# Shaping a nanobody against UPF0122 protein Apau_0771

A phenylalanine stands out in the helical site of our target, the UPF0122 protein Apau_0771 from Synergistaceae. Leucines, alanines and charged residues surround its ring, and the binder facing them is a nanobody. Each verdict on binding comes from a predicted interface, so structures and outcomes alike are computed, not measured.

Target sequence: MEPEKRLEERLRMGRLYDRYGALLTPKQREACDLVLLQDWSLAEAASALGVTRQGIHDLIQRSREHLEEAEAALGFLKERQKLHRALADLVGRHREELPEPFVRELFVLIEPEEGDSADV

Starting nanobody: QVQLVESGGGSVQAGGSLRLSCAASGVISSIAVAGWFRQAPGKQREFVAAISISRGSAYYADSVKGRFTITRDNAKNTMYLQMDSLKPEDTAVYYCNAYSYSLSSSNAQYWGQGTQVTVSS

Here is the predicted structure of the unmutated complex.
């Protein structure tokens, strides 16, 4: 897998976990916290949780499946991205009517969506 | 702000049914997803079910699939959790929860006060 695609998948997993981590089982969250948030190796996480390295790998893969299923059903990330794009378009159409400090502040708030690409 | 109020909790024998309600008030137009969590004594809060307000599609924890059904009534700003085939393991305080769309990356979450569900064997 290309390094850029591996990074993009990691960042997507992080965004999904930020939105849907509470929907996972406690054991799945423990594994994700160690591996995804704290950047532990699979071996380190396996030792900490008292399971095998394959067990951690399976927990992470199952968690990924759950997070993607939740997004497919609930669409929170997609709808937020759509809202951000609509707001950016609205501001662009009215740029000459808006004070420059207001526009700067607004784009800071909505740039994280375009920063999804820059998160890579 | 958004306020959430649960109702419908109570005691029931194993195999029975209960229906929980969650009424929303306040600035509710931004609510994107609503759902239920539960917490048994001495355990971590766990996810039960969620529903997209706009889509009506639902997502369930594996432990409740096929037994619980989440629905919404947008006209009443209320969502429901129908709980069938209840087991003693379902005993917990059930919390209504809502997520709103936010311009920032911080989550805007709202929680109810909780309603007790007790399932006796």

Numbering is sequential along each chain, with no antibody scheme. At the start, the binder's CDR1 and CDR2 loops meet target Leu74, CDR1 and CDR3 meet target Phe76, and the framework rests against target Ala22, Leu23 and Pro26. Every edit is in the binder, and each mutant is compared with its parent, the best design so far.

## 1. What happens with Tyr101 to Leu and Asn107 to Asp?

The modelled interface improves, and this mutant becomes the parent. In CDR3, Leu101 keeps the tyrosine's contacts with target Phe76, Glu79 and Arg80. Asn107 hydrogen-bonds to target Arg19, whereas Asp107 forms salt bridges with Arg19 and Arg80 and also touches Phe76. A negative charge plausibly suits these arginines, though the edits come together and neither can take sole credit.

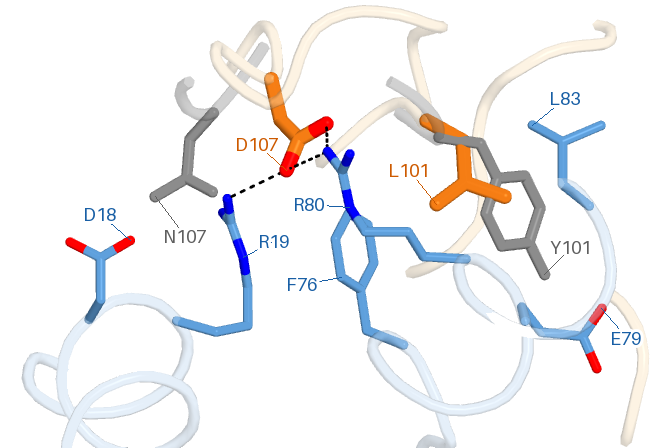
Tyr101 to Leu and Asn107 to Asp, with old side chains in gray, new ones in orange and target residues, including Arg19, Phe76 and Arg80, in blue. Throughout, dashed lines are the polar contacts of just the one model drawn; the description keeps to bonds found in a majority of the models.

## 2. How does Asp107 to Tyr fare?

Predicted binding is much weaker, so Asp107 stays. Tyrosine lies against target Arg19 but gives up the salt bridges and the contact with Phe76, while binder Leu101 loses touch with target Arg80. A bulky, neutral ring appears to be a poor substitute for a carboxylate among positive charges.

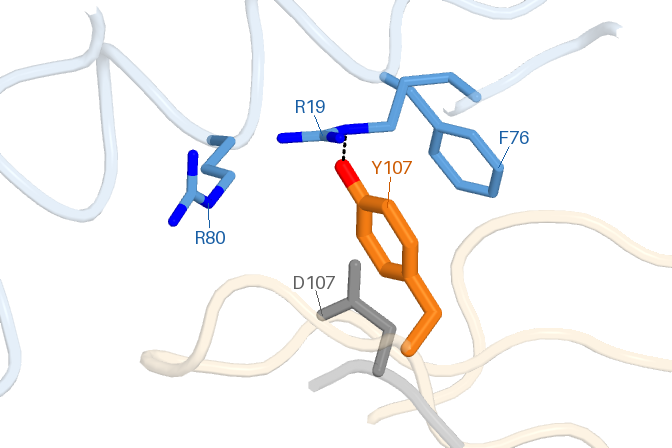
Asp107 to Tyr beside target Arg19, Phe76 and Arg80.

## 3. What does Ala32 to Phe do?

It is expected to help, and the edit is carried forward. The small CDR1 alanine reaches only target Phe76, while phenylalanine extends across Leu74, Gly75, Phe76 and Glu79. Glycine has no side chain, which probably leaves room for a flat ring to settle against the target's backbone. The gain comes even though binder Ser52 loses contact with target Leu74.

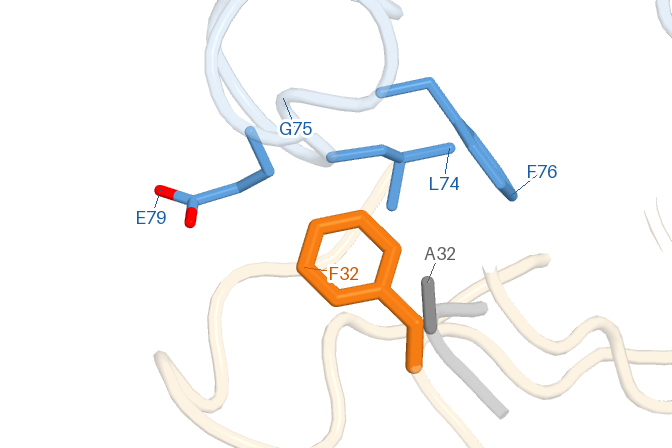
Ala32 to Phe with target Leu74, Gly75, Phe76 and Glu79.

## 4. What comes of Arg55 to Ser with Tyr59 to Ile?

The pair is disfavored by the calculation, and the parent stands. In CDR2, Arg55 hydrogen-bonds to the backbone of target Ala72, whereas serine only grazes Ala73. Tyr59 lies against target Leu23, Glu69 and Ala70 and hydrogen-bonds to His66, including its backbone. Isoleucine touches Leu23, Ala70 and Leu74 but cannot make those bonds.

Hydrogen bonds from binder Gln44 to target Arg29 and from binder Ser57 to the target's Ala73 backbone also disappear. This mutant alone cannot say which edit costs more.

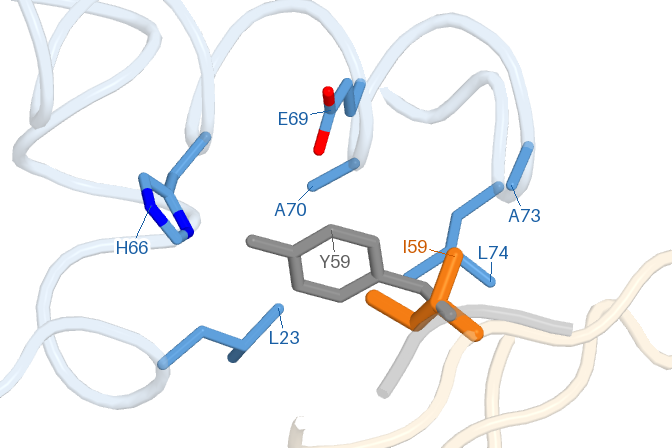
Tyr59 to Ile near target Leu23, His66, Glu69, Ala70 and Leu74.

## 5. And Arg55 to Thr on its own?

Predicted binding is about the same, and the parent is kept. Threonine has no stable contact with the target. It loses the bond to the backbone of target Ala72, but also removes a positive charge near target Lys78. These effects may cancel, or both may be small. Either way, suspicion for the previous loss shifts toward Tyr59 to Ile.

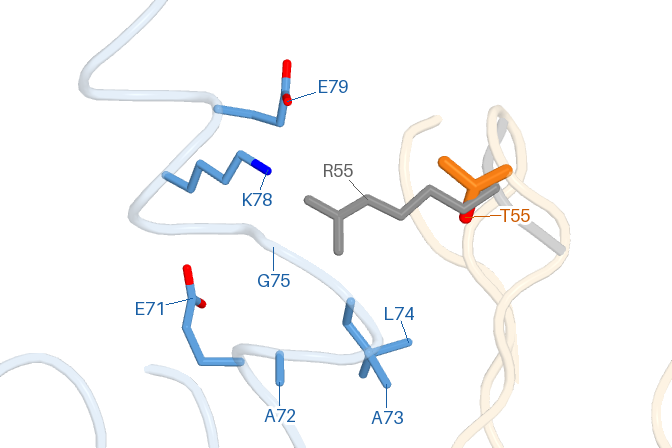
Arg55 to Thr near target Ala72, Lys78 and Glu79.

## 6. How about Tyr59 to Ile with Asp107 to Ser?

This mutant is expected to be a weaker binder and is set aside. Ile59 touches target Ala70 and Leu74, without the tyrosine's hold on Leu23, His66 and Glu69. Ser107 hydrogen-bonds to target Arg19 and touches Phe76, but cannot form salt bridges. Binder Val33 and Tyr99 also lose contact with target Phe76, while binder Ser52 regains Leu74. Both edits remove polar interactions, so either could contribute.

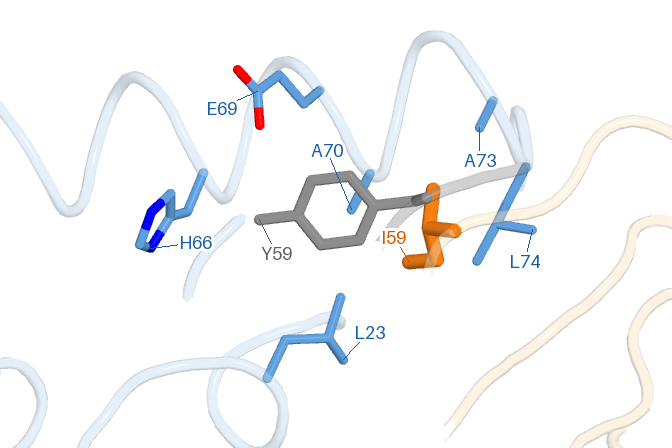
Tyr59 to Ile with target Leu23, His66, Ala70 and Leu74.

## 7. What follows from Tyr59 to Asn and Leu101 to Asp?

The modelled interface deteriorates sharply, and neither edit is kept. The binder cannot be placed reliably, so there are no new contacts to read. In the parent, Tyr59 spans target Leu23 to His66, and Leu101 lies against target Glu79. Asparagine may be too short for the first role, and aspartate may be repelled by the glutamate, but both explanations are conjecture.

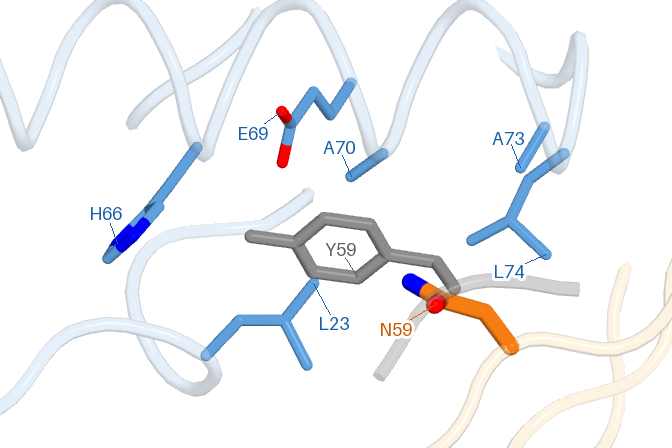
Tyr59 to Asn near target Leu23, His66, Glu69 and Ala70.

## 8. Where does Tyr59 to Pro lead?

It is expected to hurt badly, so Tyr59 remains. Proline touches target Ala73 and Leu74 in place of Leu23, Glu69 and Ala70, and the bonds to His66 vanish. Binder Phe32 also slips off target Gly75, although binder Ser52 picks up Leu74. This lone edit shows that the position matters, though proline may distort the binder's strand as well as remove the aromatic ring.

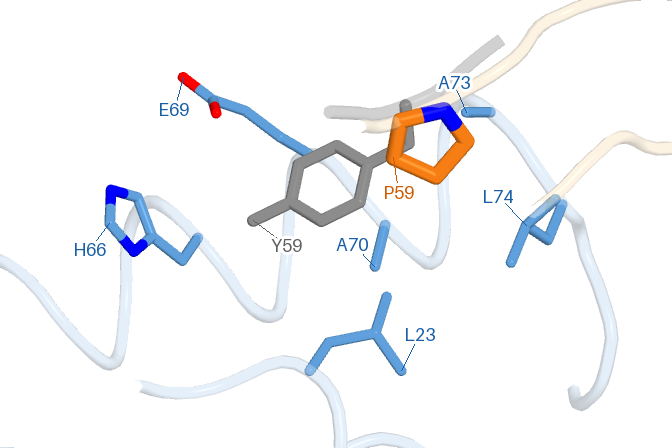
Tyr59 to Pro with target Leu23, His66, Ala73 and Leu74.

## 9. What is the effect of Phe32 to Ala with Ser105 to Ala?

Predicted binding is weaker, and the parent is unchanged. Ala32 keeps only target Phe76, giving up Leu74, Gly75 and Glu79, while binder Ser52 returns to Leu74. In CDR3, Ser105 brushes target Arg19, Arg80 and Glu113, and Ala105 instead hydrogen-bonds to Arg19 through its backbone. Since Phe32 is favored on its own in mutant 3, losing that ring is the likelier cause.

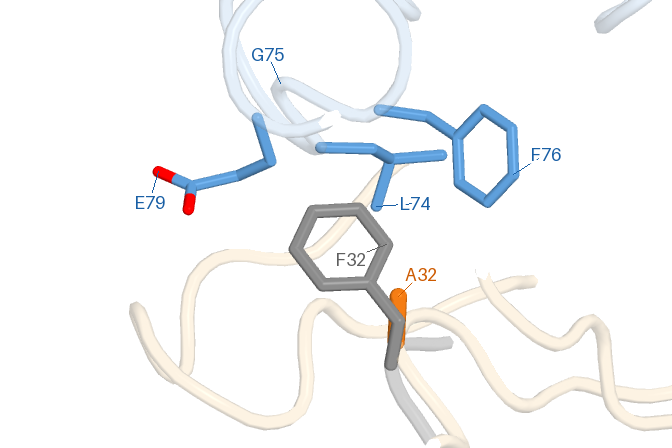
Phe32 to Ala beside target Leu74, Gly75, Phe76 and Glu79.

## 10. What do Tyr99 to Phe and Ser104 to Asn bring?

The calculation shows no clear preference, so the parent stays. Either ring at CDR3 position 99 rests against target Phe76, suggesting that the hydroxyl adds little. Position 104 hydrogen-bonds to target Arg80 through its own backbone, which serine and asparagine can both do.

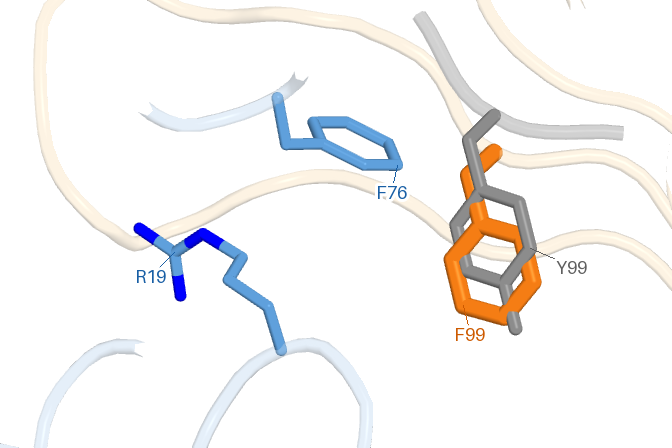
Tyr99 to Phe near target Arg19 and Phe76.

## 11. How do Ile28 to Thr and Ser100 to Thr turn out?

The pair is favored by the calculation and becomes the new parent. Position 28 in CDR1 has no lasting target contact before or after. Ser100 in CDR3 has none either, and Thr100 only skims target Phe76. The contacts do not explain the gain. An effect on loop shape is possible, but it cannot be assigned to either edit.

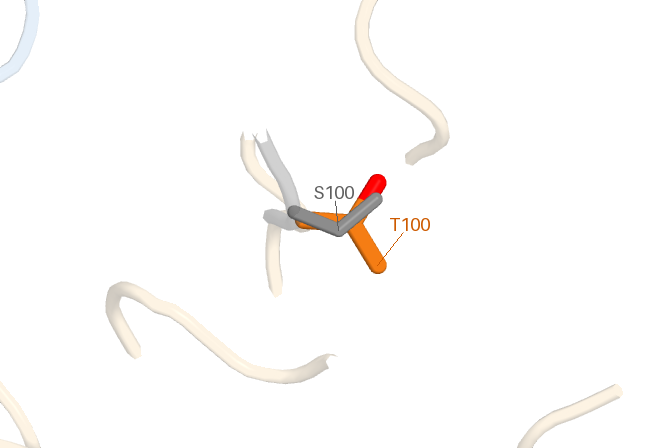
Ser100 to Thr, with no target residue close enough to be drawn.

## 12. What about Tyr59 to Gly with Thr100 to Ile?

This mutant is expected to be a much weaker binder and is dropped. No dependable binding position emerges. Glycine removes the side chain that covers target Leu23, Glu69 and Ala70 and bonds to the His66 backbone. That fits the other losses at position 59, although isoleucine at 100, where threonine hardly meets target Phe76, could add to the damage.

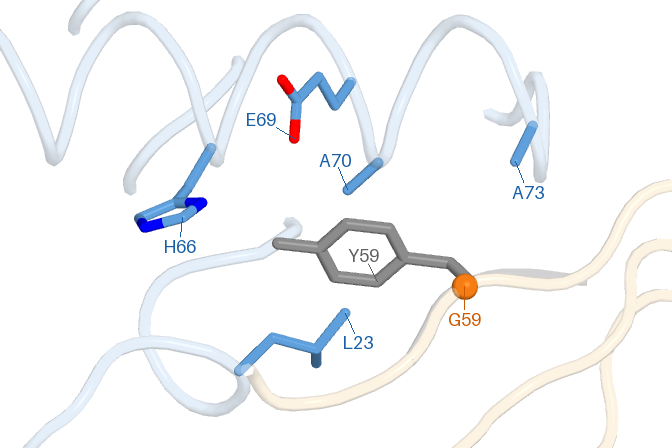
Tyr59 to Gly, laid onto the parent's pose, near target Leu23, His66, Glu69 and Ala70.

## 13. Does Leu103 to Ile make a difference?

The modelled interface is about as good as before, and Leu103 stays. Both CDR3 side chains nestle against target Leu83 and Leu87, and the backbone hydrogen bond to target His84 persists. This nonpolar patch seems indifferent to where the side chain branches. A salt bridge appears between binder Asp62 and target Arg62, without evident benefit.

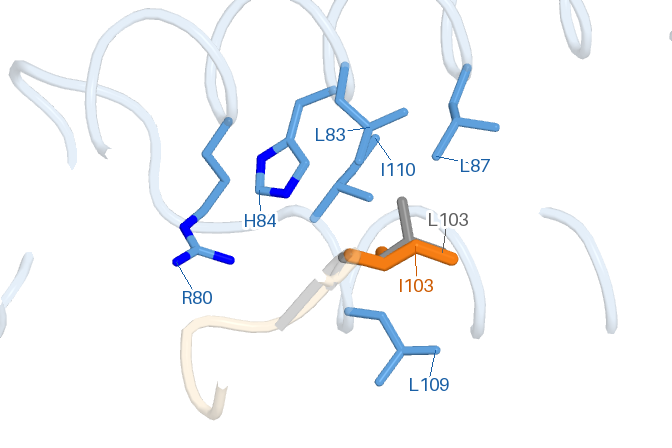
Leu103 to Ile with target Leu83, His84 and Leu87.

## 14. How does Leu103 to Phe compare?

Predicted binding is essentially level, so the parent is retained. The ring keeps the leucine's contacts and extends to target Leu109 and Ile110. Binder Asp62 again pairs with target Arg62, while binder Gln44 loses its bond to target Arg29. The patch apparently has room for a larger group, but touching more of it brings no net gain here.

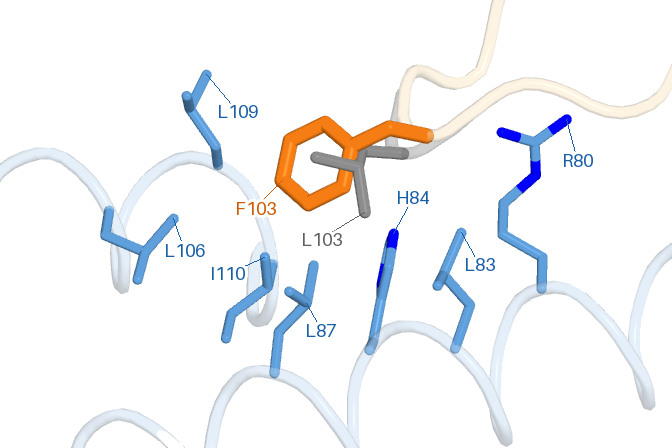
Leu103 to Phe among target Leu83, Leu87, Leu109 and Ile110.

## 15. What results from Tyr99 to Thr and Asp107 to Phe?

Together they are strongly disfavored by the calculation, and both are discarded. The binder's placement is too uncertain to give contacts. Threonine removes the ring that meets target Phe76, and phenylalanine removes the charge that pairs with target Arg19 and Arg80. The latter echoes mutant 2, but the share due to Thr99 is unknown.

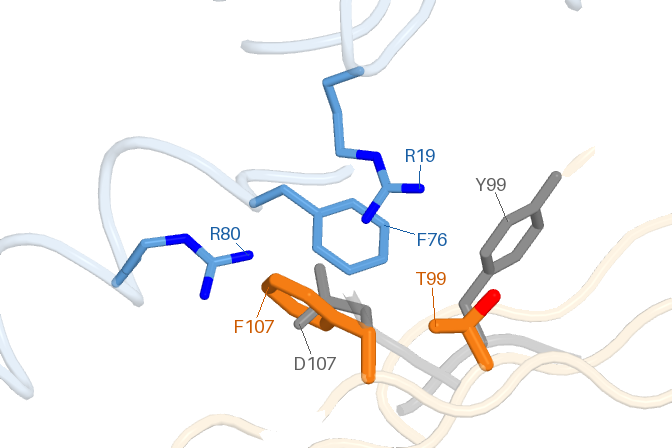
Tyr99 to Thr and Asp107 to Phe, laid onto the parent's pose, near target Arg19, Phe76 and Arg80.

## 16. What does Arg55 to Asn change?

It is expected neither to help nor to hurt, and Arg55 stays. Asparagine makes no consistent target contact, so the bond to the backbone of target Ala72 goes, as does binder Ser57's bond to the target's Ala73 backbone. As with threonine, the result suggests that this edge of the interface contributes little.

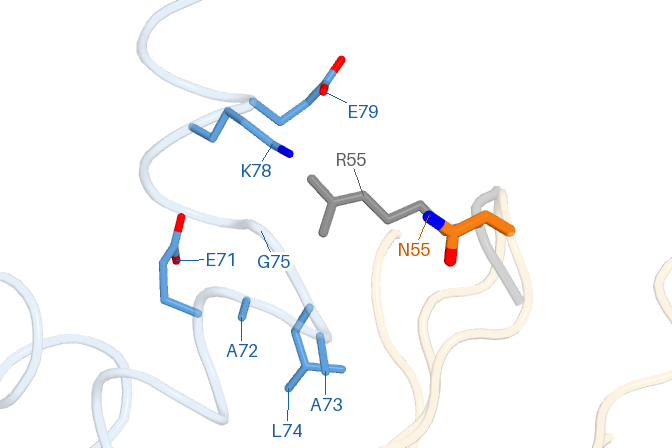
Arg55 to Asn near target Ala72, Ala73 and Lys78.

## 17. And what of Arg55 to Tyr?

Predicted binding is again about the same, leaving the parent in place. Tyrosine trades the bond to the target's Ala72 backbone for one to Glu79, and binder Asp62 gains its salt bridge with target Arg62. Position 55 appears to tolerate quite different side chains.

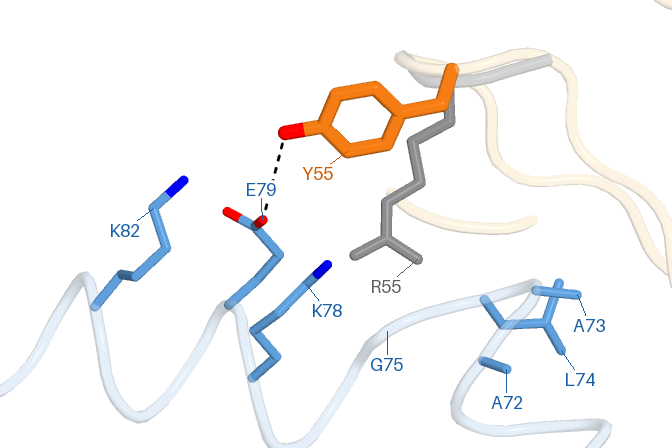
Arg55 to Tyr with target Ala72, Lys78 and Glu79.

## What does this target want from a binder?

The best design overall is mutant 11, which carries Ile28 to Thr, Ala32 to Phe, Ser100 to Thr, Tyr101 to Leu and Asn107 to Asp. Its predicted binding is much stronger than the starting nanobody's, though confidence in its interface is only moderate.

Final nanobody: QVQLVESGGGSVQAGGSLRLSCAASGVTSSIFVAGWFRQAPGKQREFVAAISISRGSAYYADSVKGRFTITRDNAKNTMYLQMDSLKPEDTAVYYCNAYTLSLSSSDAQYWGQGTQVTVSS

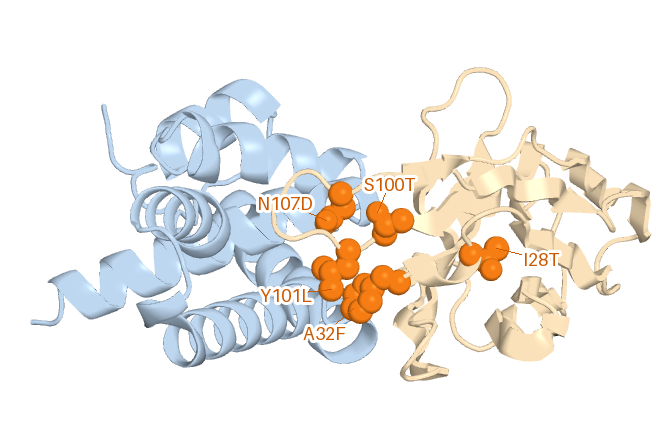
The whole final complex, with the target in pale blue, the binder in pale orange and side chains that differ from the start as orange spheres.

The predictions favor nonpolar cover around target Phe76, with polar anchors on either side. Phenylalanine at binder position 32 spreads over target Gly75, Phe76 and Glu79, joined at Phe76 by Leu101 and an aromatic ring at 99. On one side, a small acidic residue at binder 107 pairs with target Arg19 and Arg80. On the other, tyrosine at binder 59 combines a broad surface for target Leu23, Glu69 and Ala70 with a hydrogen bond to the His66 backbone.

Binder position 103 accepts leucine, isoleucine or phenylalanine against target Leu83 and Leu87, and position 55 is permissive. The threonines at 28 and 100 are favored as a pair, for reasons that remain unclear.

The calculations argue against shrinking Phe32, replacing Tyr59 with a smaller residue, or trading the charge at 107 for a neutral ring. Aspartate at 101 and threonine at 99 also deserve caution, although each appears only alongside another suspect edit.